Changing a nanobody against a PadR domain protein

The target was a transcription regulator PadR N-terminal domain-containing protein from Eubacteriales.

Target sequence: MKSTKKSIKNSNLINQKGLKKVNPKHDYKAEYTRLFPTKMSSSNFLSFYTLHVLNKQNRPLYGKEILAFLQDTIGSAVWKPSHGTLYPILNKLTANNLIENIKIEEDKKYYAITELGREELEIKMREFKPMIIESYKFFSKLIEEIYGFNEDQNGTPTY

Starting nanobody, numbered sequentially along the chain: QVQLVESGGGLVQAGGSLRLSCAVSGRTDSIKAVGWFRQAPGKEREFVATILWKGGAMLYADSVKGRFTISRDTAKNMVFLQMNSLKIEDTALYYCAVIVGKSGRYVDRESDYQYWGQGTQVTVSS

Structure prediction before any mutation:
């Protein structure tokens, strides 16, 4: 039983002002279900993480590189971002001027984050942080409650 | 009309460092990319590095990756090339160039850059 329903729903922690600033087209419908328990859609998460990858690498990346970064970092046996999921997201980010297409002579479609994209990323980082942390806490409690677990010396759970 | 002025060239020993500057002036409201190219004696001018103006993303030629760093100051319309671990083959006349307007074609293609500086000489000695 939750001890504090008034403490916060994830929607109340989100700073809406920054999200509305960019464009309503940010709602990228996806084939994936919402991320439990925070109701964050997998499309919104992939959009956020795509901006993160482009910002961190700080160079133009083509679609296959972006997909590889996504799969290597957050892919798993049960959830692996695909080509068909990524390119609609890239198209919407481009249409909203959060990323731009760049031509490089290797005849590939490259993408780079814009200043507006960095601003949107900063807003999403603040808004998604509590949602991600609560999801981690929720699943950590489930693992401990149902299966038990041990931590290593650095506090990393082991299964 | 856009003017570019390079500075910071000079003589440096192999393994040393040098920092080039490029001041961009004139009609700068539509800068898309600012890049560095170089021309060694007897060779064609080649791409070195570019920085995209909207987001600061950087592209490097393979020959300089890990040794050179391009950066920008958008408030001062300046671009910098930090050159570390310099080699004798880095000896060249270094040009700053800009893509403006909606002509942001190939950012590593010399012919797509519309305005050029006069160049600054970098000489690396053994």
């Amino acid at each position: 039983m939750k001890s504090t329903k008034k403490s916060i729903k994830n929607s109340n922690l989100i700073n809406q002002k920054g999200l509305k600033k960019v464009n309503p087209k940010h709602d990228y419908k996806a084939e994936y279900t919402r991320l439990f328990p925070t109701k964050m859609s997998s499309s919104n998460f992939l959009s956020f993480y795509t901006l993160h990858v482009l910002n961190k690498q700080n160079r133009p990346l083509y679609g296959k590189e972006i997909l590889a970064f996504l799969q290597d970092t957050i892919g798993s046996a049960v959830w692996k971002p695909s080509h068909g999921t990524l390119y609609p997201i890239l198209n919407k980010l481009t249409a909203n001027n959060l990323i731009e297409n760049i031509k490089i002579e290797e005849d590939k479609k490259y993408y780079a984050i814009t200043e507006l994209g960095r601003e949107e990323l900063e807003i999403k980082m603040r808004e998604f942080k509590p949602m991600i942390i609560e999801s981690y806490k929720f699943f950590s409690k489930l693992i401990e409650e149902i299966y038990g677990f041990n931590e290593d010396q650095n506090g990393t759970p082991t299964y | 009309q856009v003017q570019l002025v390079e500075s910071g060239g000079g003589l440096v020993q192999a393994g040393g460092s040098l920092r080039l500057s490029c001041a961009v002036s004139g009609r700068t409201d539509s800068i898309k990319a600012v890049g560095w190219f170089r021309q060694a004696p007897g060779k064609e001018r080649e791409f070195v590095a570019t920085i995209l103006w909207k987001g600061g993303a950087m592209l490097y030629a393979d020959s300089v990756k890990g040794r050179f760093t391009i950066s920008r100051d958008t408030a001062k319309n300046m671009v910098f090339l930090q050159m570390n671990s310099l080699k004798i083959e880095d000896t060249a006349l270094y040009y700053c160039a800009v893509i403006v307007g909606k002509s942001g074609r190939y950012v590593d293609r010399e012919s797509d850059y519309q305005y050029w500086g006069q160049g600054t000489q970098v000489t690396v000695s053994s």

All structures and effects on binding described here were predicted by computer, not measured at the bench.

Round 1 tried K32R+Y106L+D108S in the nanobody. K32, in CDR1, had no steady contact. In CDR3, Y106 lay against the target's K103, I104 and E105, while D108 touched I104 and E105 and hydrogen-bonded to the E105 backbone, despite sharing that residue's negative charge. Predicted affinity was far lower than for the starting design, which remained the current lead. The variant could not be placed reliably on the target. Leucine lacks tyrosine's broad ring and serine is shorter than aspartate, so CDR3 may have lost its seat.

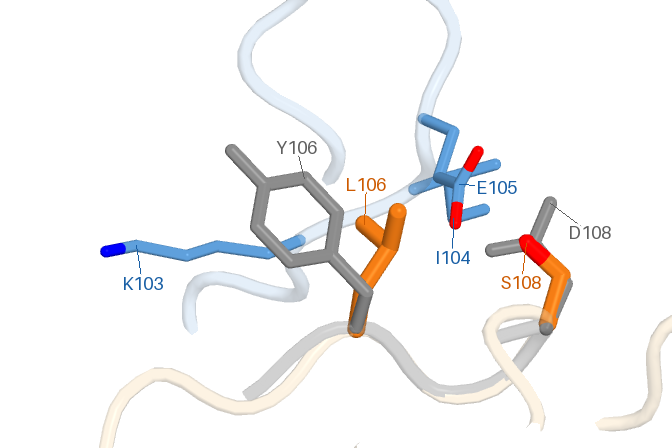
Y106L+D108S overlaid on the earlier pose, with old side chains gray, new ones orange and the target's K103, I104 and E105 blue. Dashes in these pictures mark polar contacts in a single prediction; the text counts only contacts that most of the models share.

Round 2 made K102G+D108E+E110S, all in CDR3. Of the old residues, only D108 held the target steadily, at I104 and E105. The variant ranked better and became the current lead, carrying all three changes forward. E108 touched I104 but no longer crowded the target's E105, while G102 and S110 made no steady contact. The nanobody's L59 gained the target's P60, and its R109 lost a salt bridge to E105. Relief of repulsion between two acids may have helped, though the three changes were not separated.

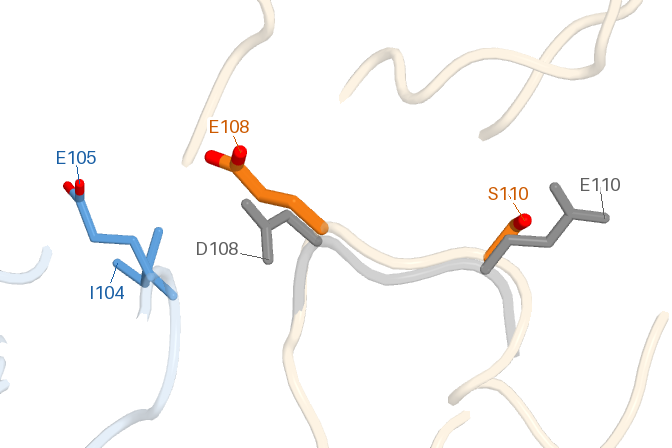
D108E+E110S near the target's I104 and E105.

Round 3 combined L52R+K54T+E108W. In CDR2, L52 rested on the target's I102, and K54 lay against E100 and T114 with a backbone-to-backbone hydrogen bond to E115. E108 touched the target's I104. This design ranked far worse, and no dependable pose emerged. Arginine would bring a charge against the hydrophobic I102, and threonine would remove a positive charge near E100. Either, or the bulk of tryptophan, could have been costly.

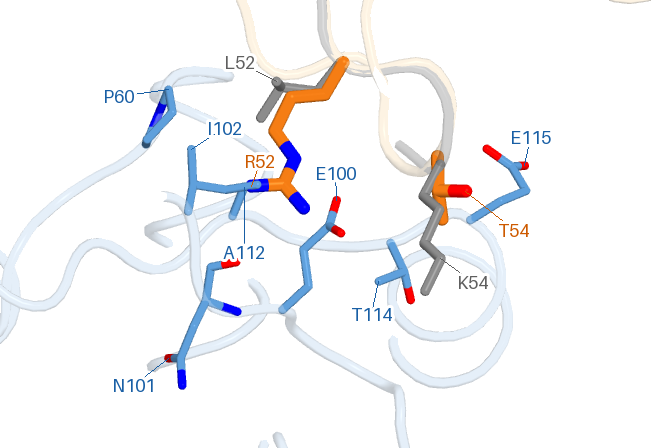
L52R+K54T overlaid on the earlier pose, near the target's E100, I102, T114 and E115.

Next came L59P+Y106F+V107I in round 4. L59, in CDR2, touched the target's P60 and I104, and Y106 now stretched along the target loop from K103 to E106. V107, in CDR3, sat on I102 and paired its backbone with K103. Predicted affinity came out far lower, with the binding position unresolved. Proline restricts the backbone and may have distorted CDR2, but the two milder changes could not be cleared of blame.

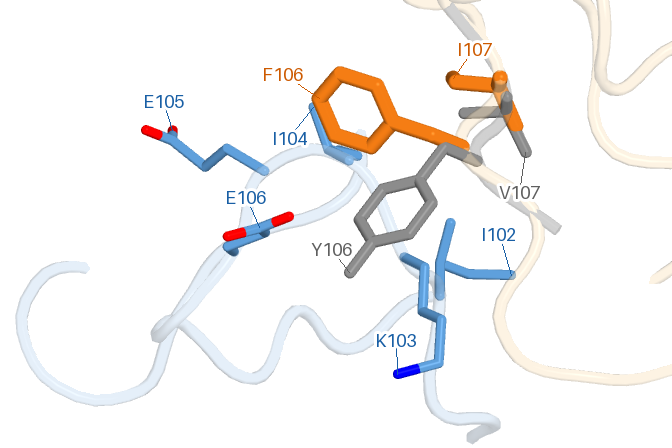
Y106F+V107I overlaid on the earlier pose, along the target's I102 to E106.

Round 5 introduced I31T+R105K+E108N. I31, in CDR1, had no steady partner, R105 in CDR3 grazed the target's K103, and E108 leaned on I104. Predicted affinity was higher, and this design took over as the current lead with all three changes. N108 kept the I104 contact and added a hydrogen bond to its backbone, while T31 and K105 behaved like their predecessors. The nanobody's K32 gained a salt bridge with the target's E100, and L59 left P60. A neutral amide plausibly suited this acidic loop, offering a hydrogen bond without repulsion, though the K32 bridge may have mattered too.

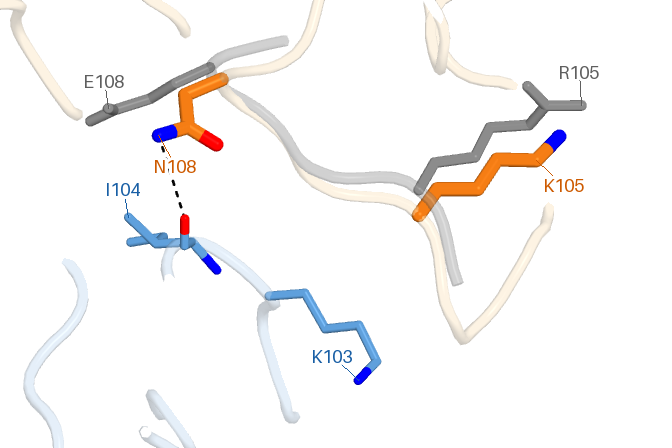
E108N+R105K beside the target's K103 and I104.

In round 6 the changes were A57G+Y106H+R109F. A57, in CDR2, touched the target's R59, Y106 covered K103 to E106, and R109, in CDR3, now formed a salt bridge with the target's E106. The result ranked far worse and had no trustworthy pose. Glycine removes alanine's methyl group, histidine offers a smaller ring, and phenylalanine cannot pair with an acid, so several losses may have added up.

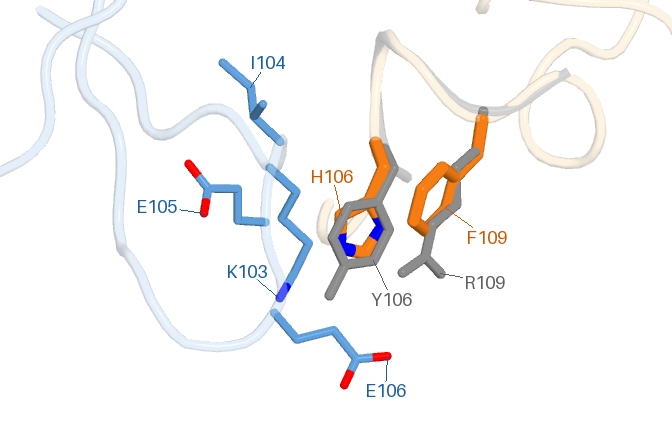
Y106H+R109F overlaid on the earlier pose, beside the target's K103 to E106.

Round 7 tested L52F+A57L+N108F. The old residues met the target's I102, R59 and I104 respectively, with N108 also bonding to the I104 backbone. The variant ranked far worse than the current lead, and its placement was uncertain. Each replacement was larger, so crowding was a plausible cause, and phenylalanine's side chain could not supply asparagine's hydrogen bond.

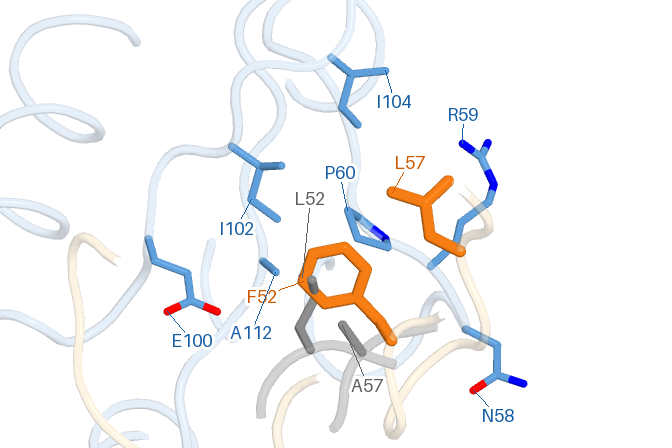
L52F+A57L near the target's R59, P60, I102 and I104.

Round 8 applied L52P+K54R+A57P to CDR2, where L52 met the target's I102, K54 met E100, T114 and E115, and A57 met R59. Predicted affinity was far lower, and the model settled on no clear complex. Arginine preserved the charge, making the prolines the likelier suspects: lacking a backbone NH, they may have reshaped a loop that bound partly through its main chain.

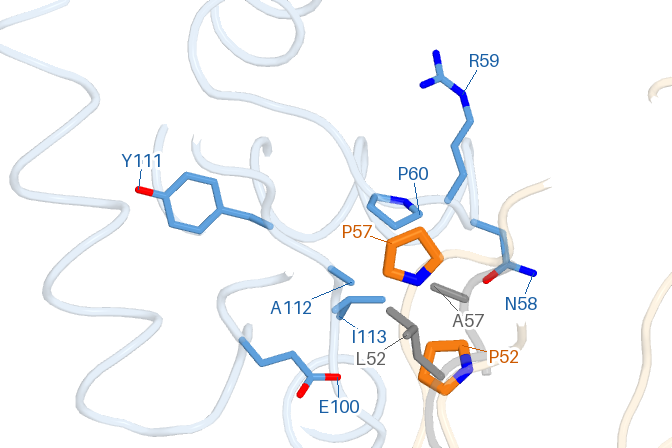
A57P+L52P overlaid on the earlier pose, near the target's N58, R59, P60 and E100.

Round 9 brought L52I+Y106F+N108D. L52 lay on the target's I102, Y106 on K103 to E106, and N108 on I104 and its backbone. This variant ranked worse. I52 still touched I102, but F106 no longer reached the target's E106, and the R109 salt bridge to that residue disappeared. D108 bonded to the E105 backbone instead of I104, again placing its charge close to E105. The return of that repulsion was a reasonable explanation, consistent with rounds 2 and 5, although it was not isolated.

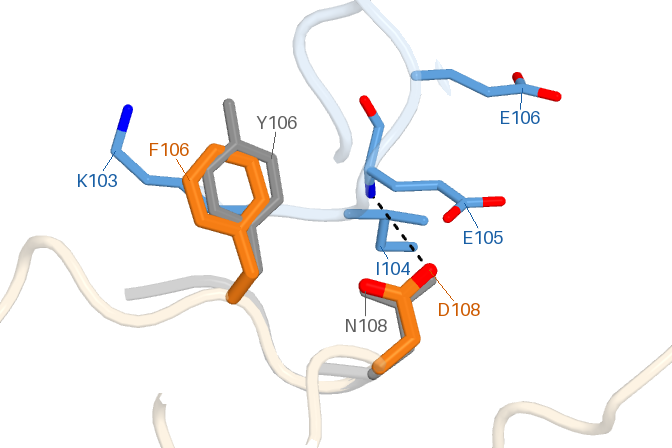
Y106F+N108D beside the target's K103 to E106.

For round 10, L52Y+Y106E+R109Y replaced the residues that packed against the target's I102, covered K103 to E106, and formed the salt bridge with E106. Predicted affinity was far lower, and the nanobody adopted a different pose. Y52 lay against the target's L116, E119, E120 and I123, hydrogen-bonding to E120. The nanobody's new glutamate bonded to the target's N96, and Y109 had no steady partner. Adding an acid and removing a base probably made CDR3 a poor match for the acidic loop it had faced.

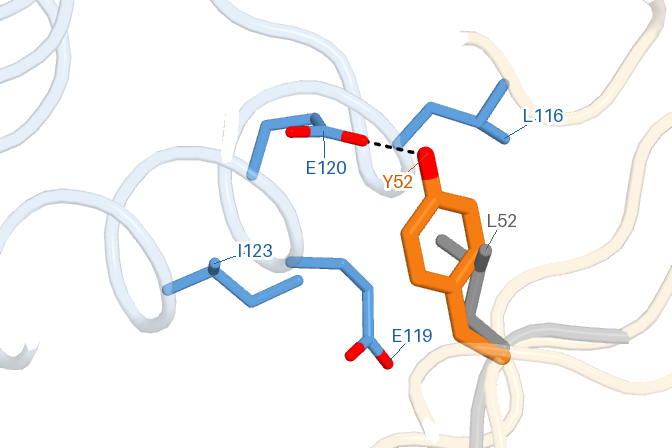
L52Y near the target's L116, E119, E120 and I123, with the old nanobody overlaid on the variant's pose.

Round 11 examined K32G+L59T+Y106V. K32 formed a salt bridge with the target's E100 and a hydrogen bond to the N101 backbone, L59 touched I104, and Y106 spanned K103 to E106. The design ranked far worse. T59 kept I104, but G32 held nothing steadily and V106 reached only K103. The nanobody's M58 also lost its backbone bond to the target's N58. Gains elsewhere, including a salt bridge from framework R72 to the target's E115, apparently did not make up for the missing lysine and ring.

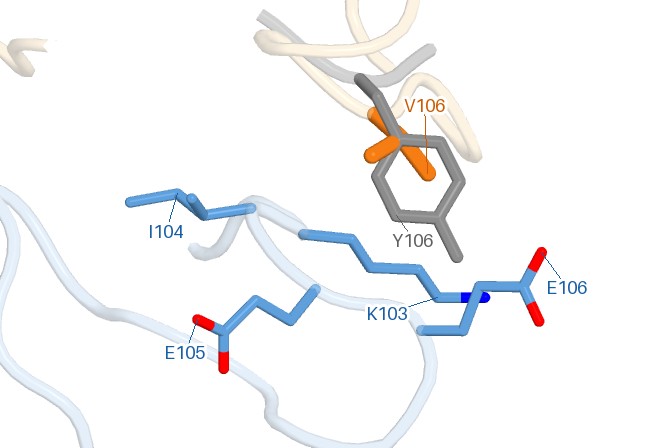
Y106V beside the target's K103 to E106.

Round 12 changed CDR2 with L52M+G55D+L59I. The leucines touched the target's I102 and I104, and the G55 backbone hydrogen-bonded to R118. Far lower predicted affinity followed, without a reliable pose. Both leucine replacements stayed hydrophobic, which pointed tentatively to G55D. Glycine fits tight spaces and turns that other residues resist, and aspartate would also add negative charge near the target's E115.

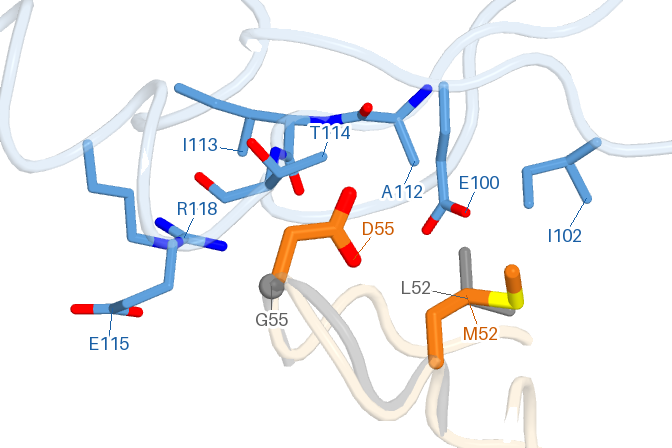
L52M+G55D overlaid on the earlier pose, near the target's I102, T114, E115 and R118.

Round 13 used G55D+A57H+M58L. Besides G55 bonding to the target's R118 and A57 touching R59, M58 in CDR2 packed against the target's N58 and paired with it backbone to backbone. The variant ranked far worse, and its position on the target stayed in doubt. Larger side chains at 55 and 57 may have held the loop too far away for its backbone bonds.

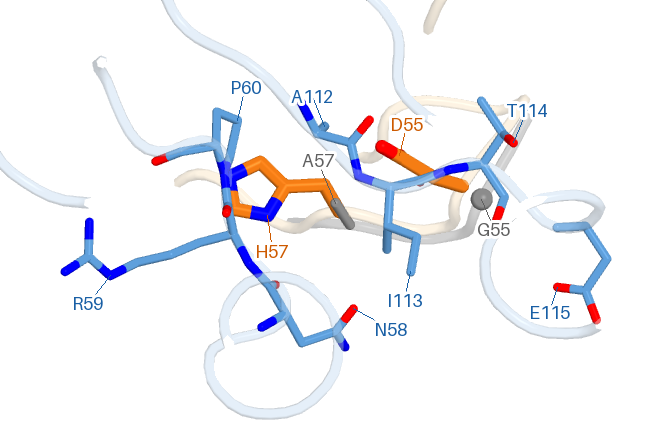
G55D+A57H overlaid on the earlier pose, near the target's N58, R59, T114 and E115.

G55R+M58K+G104H made up round 14. G55 and M58 bonded through their backbones to the target's R118 and N58, and G104, in CDR3, brushed K103. Predicted affinity was far lower, with no credible pose. Designs with either charge at 55 had now fared badly, suggesting a limit of space or backbone shape, though lysine near the target's R59 could also have been unfavorable.

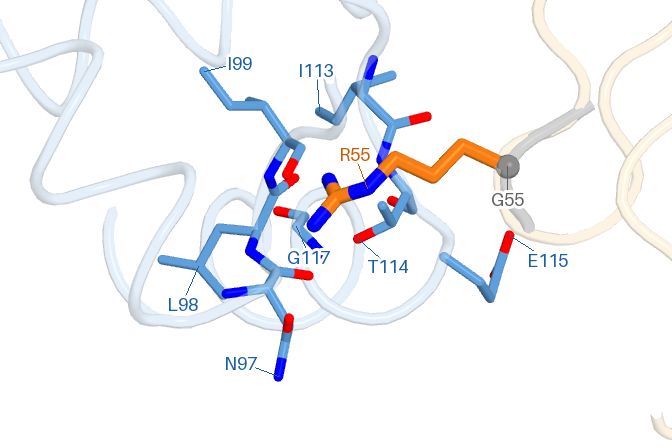
G55R overlaid on the earlier pose, near the target's I99, I113, T114 and E115.

Round 15 paired a CDR2 change with two in CDR3, as A57H+K105W+Y106N. A57 touched the target's R59, K105 just reached K103, and Y106 lay along K103 to E106. The combination ranked far worse and yielded no firm placement. Histidine may have been too large for alanine's spot, and asparagine too small to cover the loop as tyrosine did.

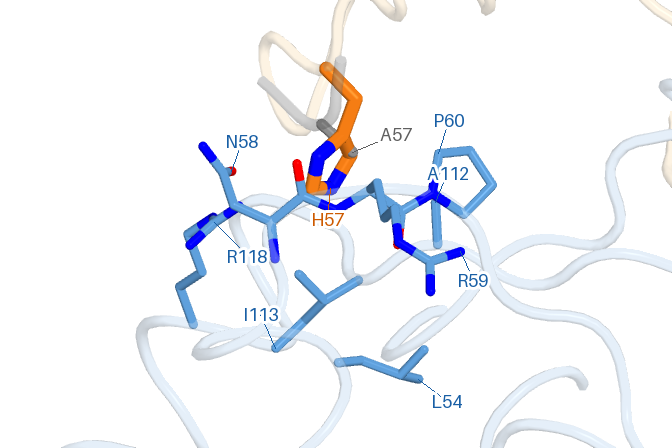
A57H near the target's N58, R59 and P60.

Round 16 altered CDR3 with G104S+V107P+R109F. G104 skimmed the target's K103, V107 packed against I102 and shared a backbone bond with K103, and R109 paired with the target's E106. For this variant predicted affinity was far lower and the pose was unreliable. Proline could have disrupted the backbone pairing, while phenylalanine removed the charge needed for the salt bridge.

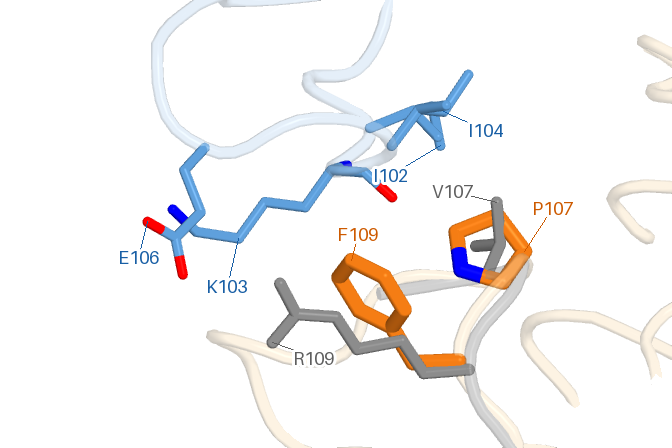
V107P+R109F overlaid on the earlier pose, near the target's I102, K103, I104 and E106.

Round 17 tried K32Y+M58Q+L59Y. K32 held the target's E100 and N101, M58 packed and bonded with N58, and L59 touched I104. The variant ranked worse. Y32 only grazed E100 to I102, and Q58 kept the backbone bond but not the packing. Y59 reached both P60 and I104, and V107 gained I104, but K54 lost its hold on the target's E100, T114 and E115. Losing both lysines' contacts around E100 probably outweighed the added packing.

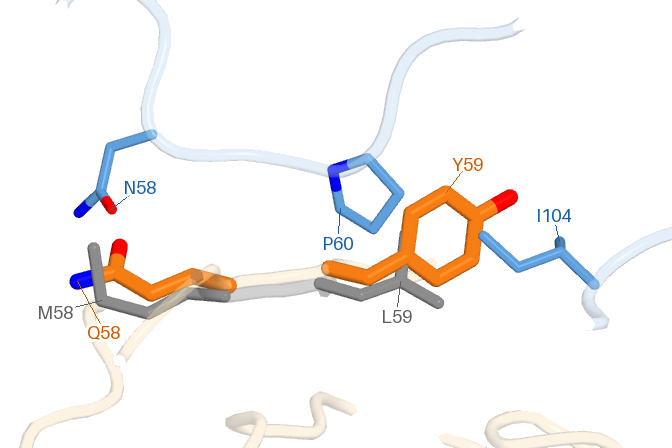
M58Q+L59Y near the target's N58, P60 and I104.

Round 18 made G55T+G56A+Y106F. G55 bonded to the target's R118, its neighbor G56 lightly touched N58 and R118, and Y106 covered K103 to E106. The design ranked far worse. F106 kept all of tyrosine's partners, T55 kept the R118 bond and added packing on the target's A112 to T114, and A56 grazed N58. A57 gained P60, but K54 again lost E100, T114 and E115. Side chains added to the glycine pair may have pushed K54 out of place.

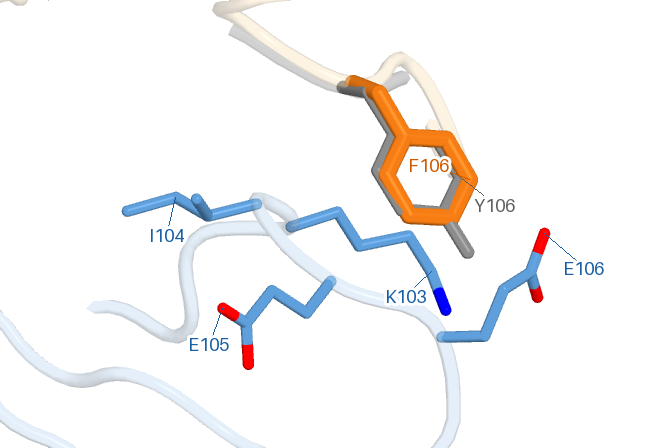
Y106F beside the target's K103 to E106.

The best design overall came from round 5 and carried I31T+K102G+R105K+D108N+E110S relative to the start. It ranked far better than the starting nanobody, with a moderately confident predicted interface.

Final sequence: QVQLVESGGGLVQAGGSLRLSCAVSGRTDSTKAVGWFRQAPGKEREFVATILWKGGAMLYADSVKGRFTISRDTAKNMVFLQMNSLKIEDTALYYCAVIVGGSGKYVNRSSDYQYWGQGTQVTVSS

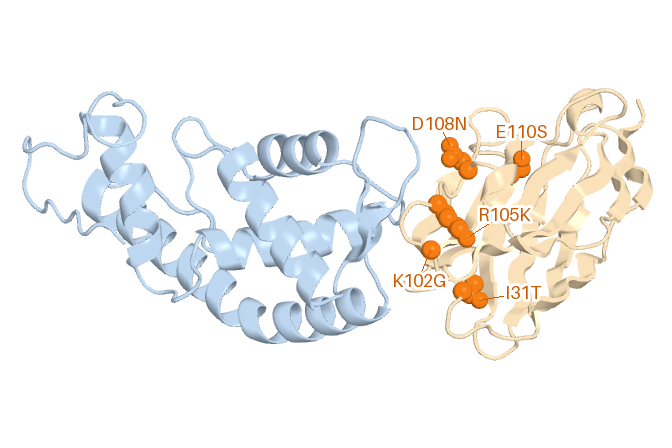
The final complex, with the target pale blue, the nanobody pale orange and the changed side chains as orange spheres.

Because changes always came in threes, the preferences at single positions remain inferences. Against the target's K103 to E106 loop, the predictions favored a broad aromatic residue at nanobody position 106, with tyrosine the best supported, a neutral hydrogen-bonding asparagine at 108, and arginine at 109 to pair with the target's E106. They favored aliphatic side chains, L52, V107 and L59, over the target's I102 and I104, and lysines at 32 and 54 near its E100. Small residues at 55 to 57, glycine, glycine and alanine, appeared to let K54, G55 and M58 bond through their backbones to the target's E115, R118 and N58.

The predictions argued against acids at nanobody positions 106 and 108, prolines at contact positions, bulk at 52, 57 or 108, and any side chain tried at 55. They favored preserving the backbone hydrogen bonds and matching the target's acidic patches over simply adding hydrophobic surface.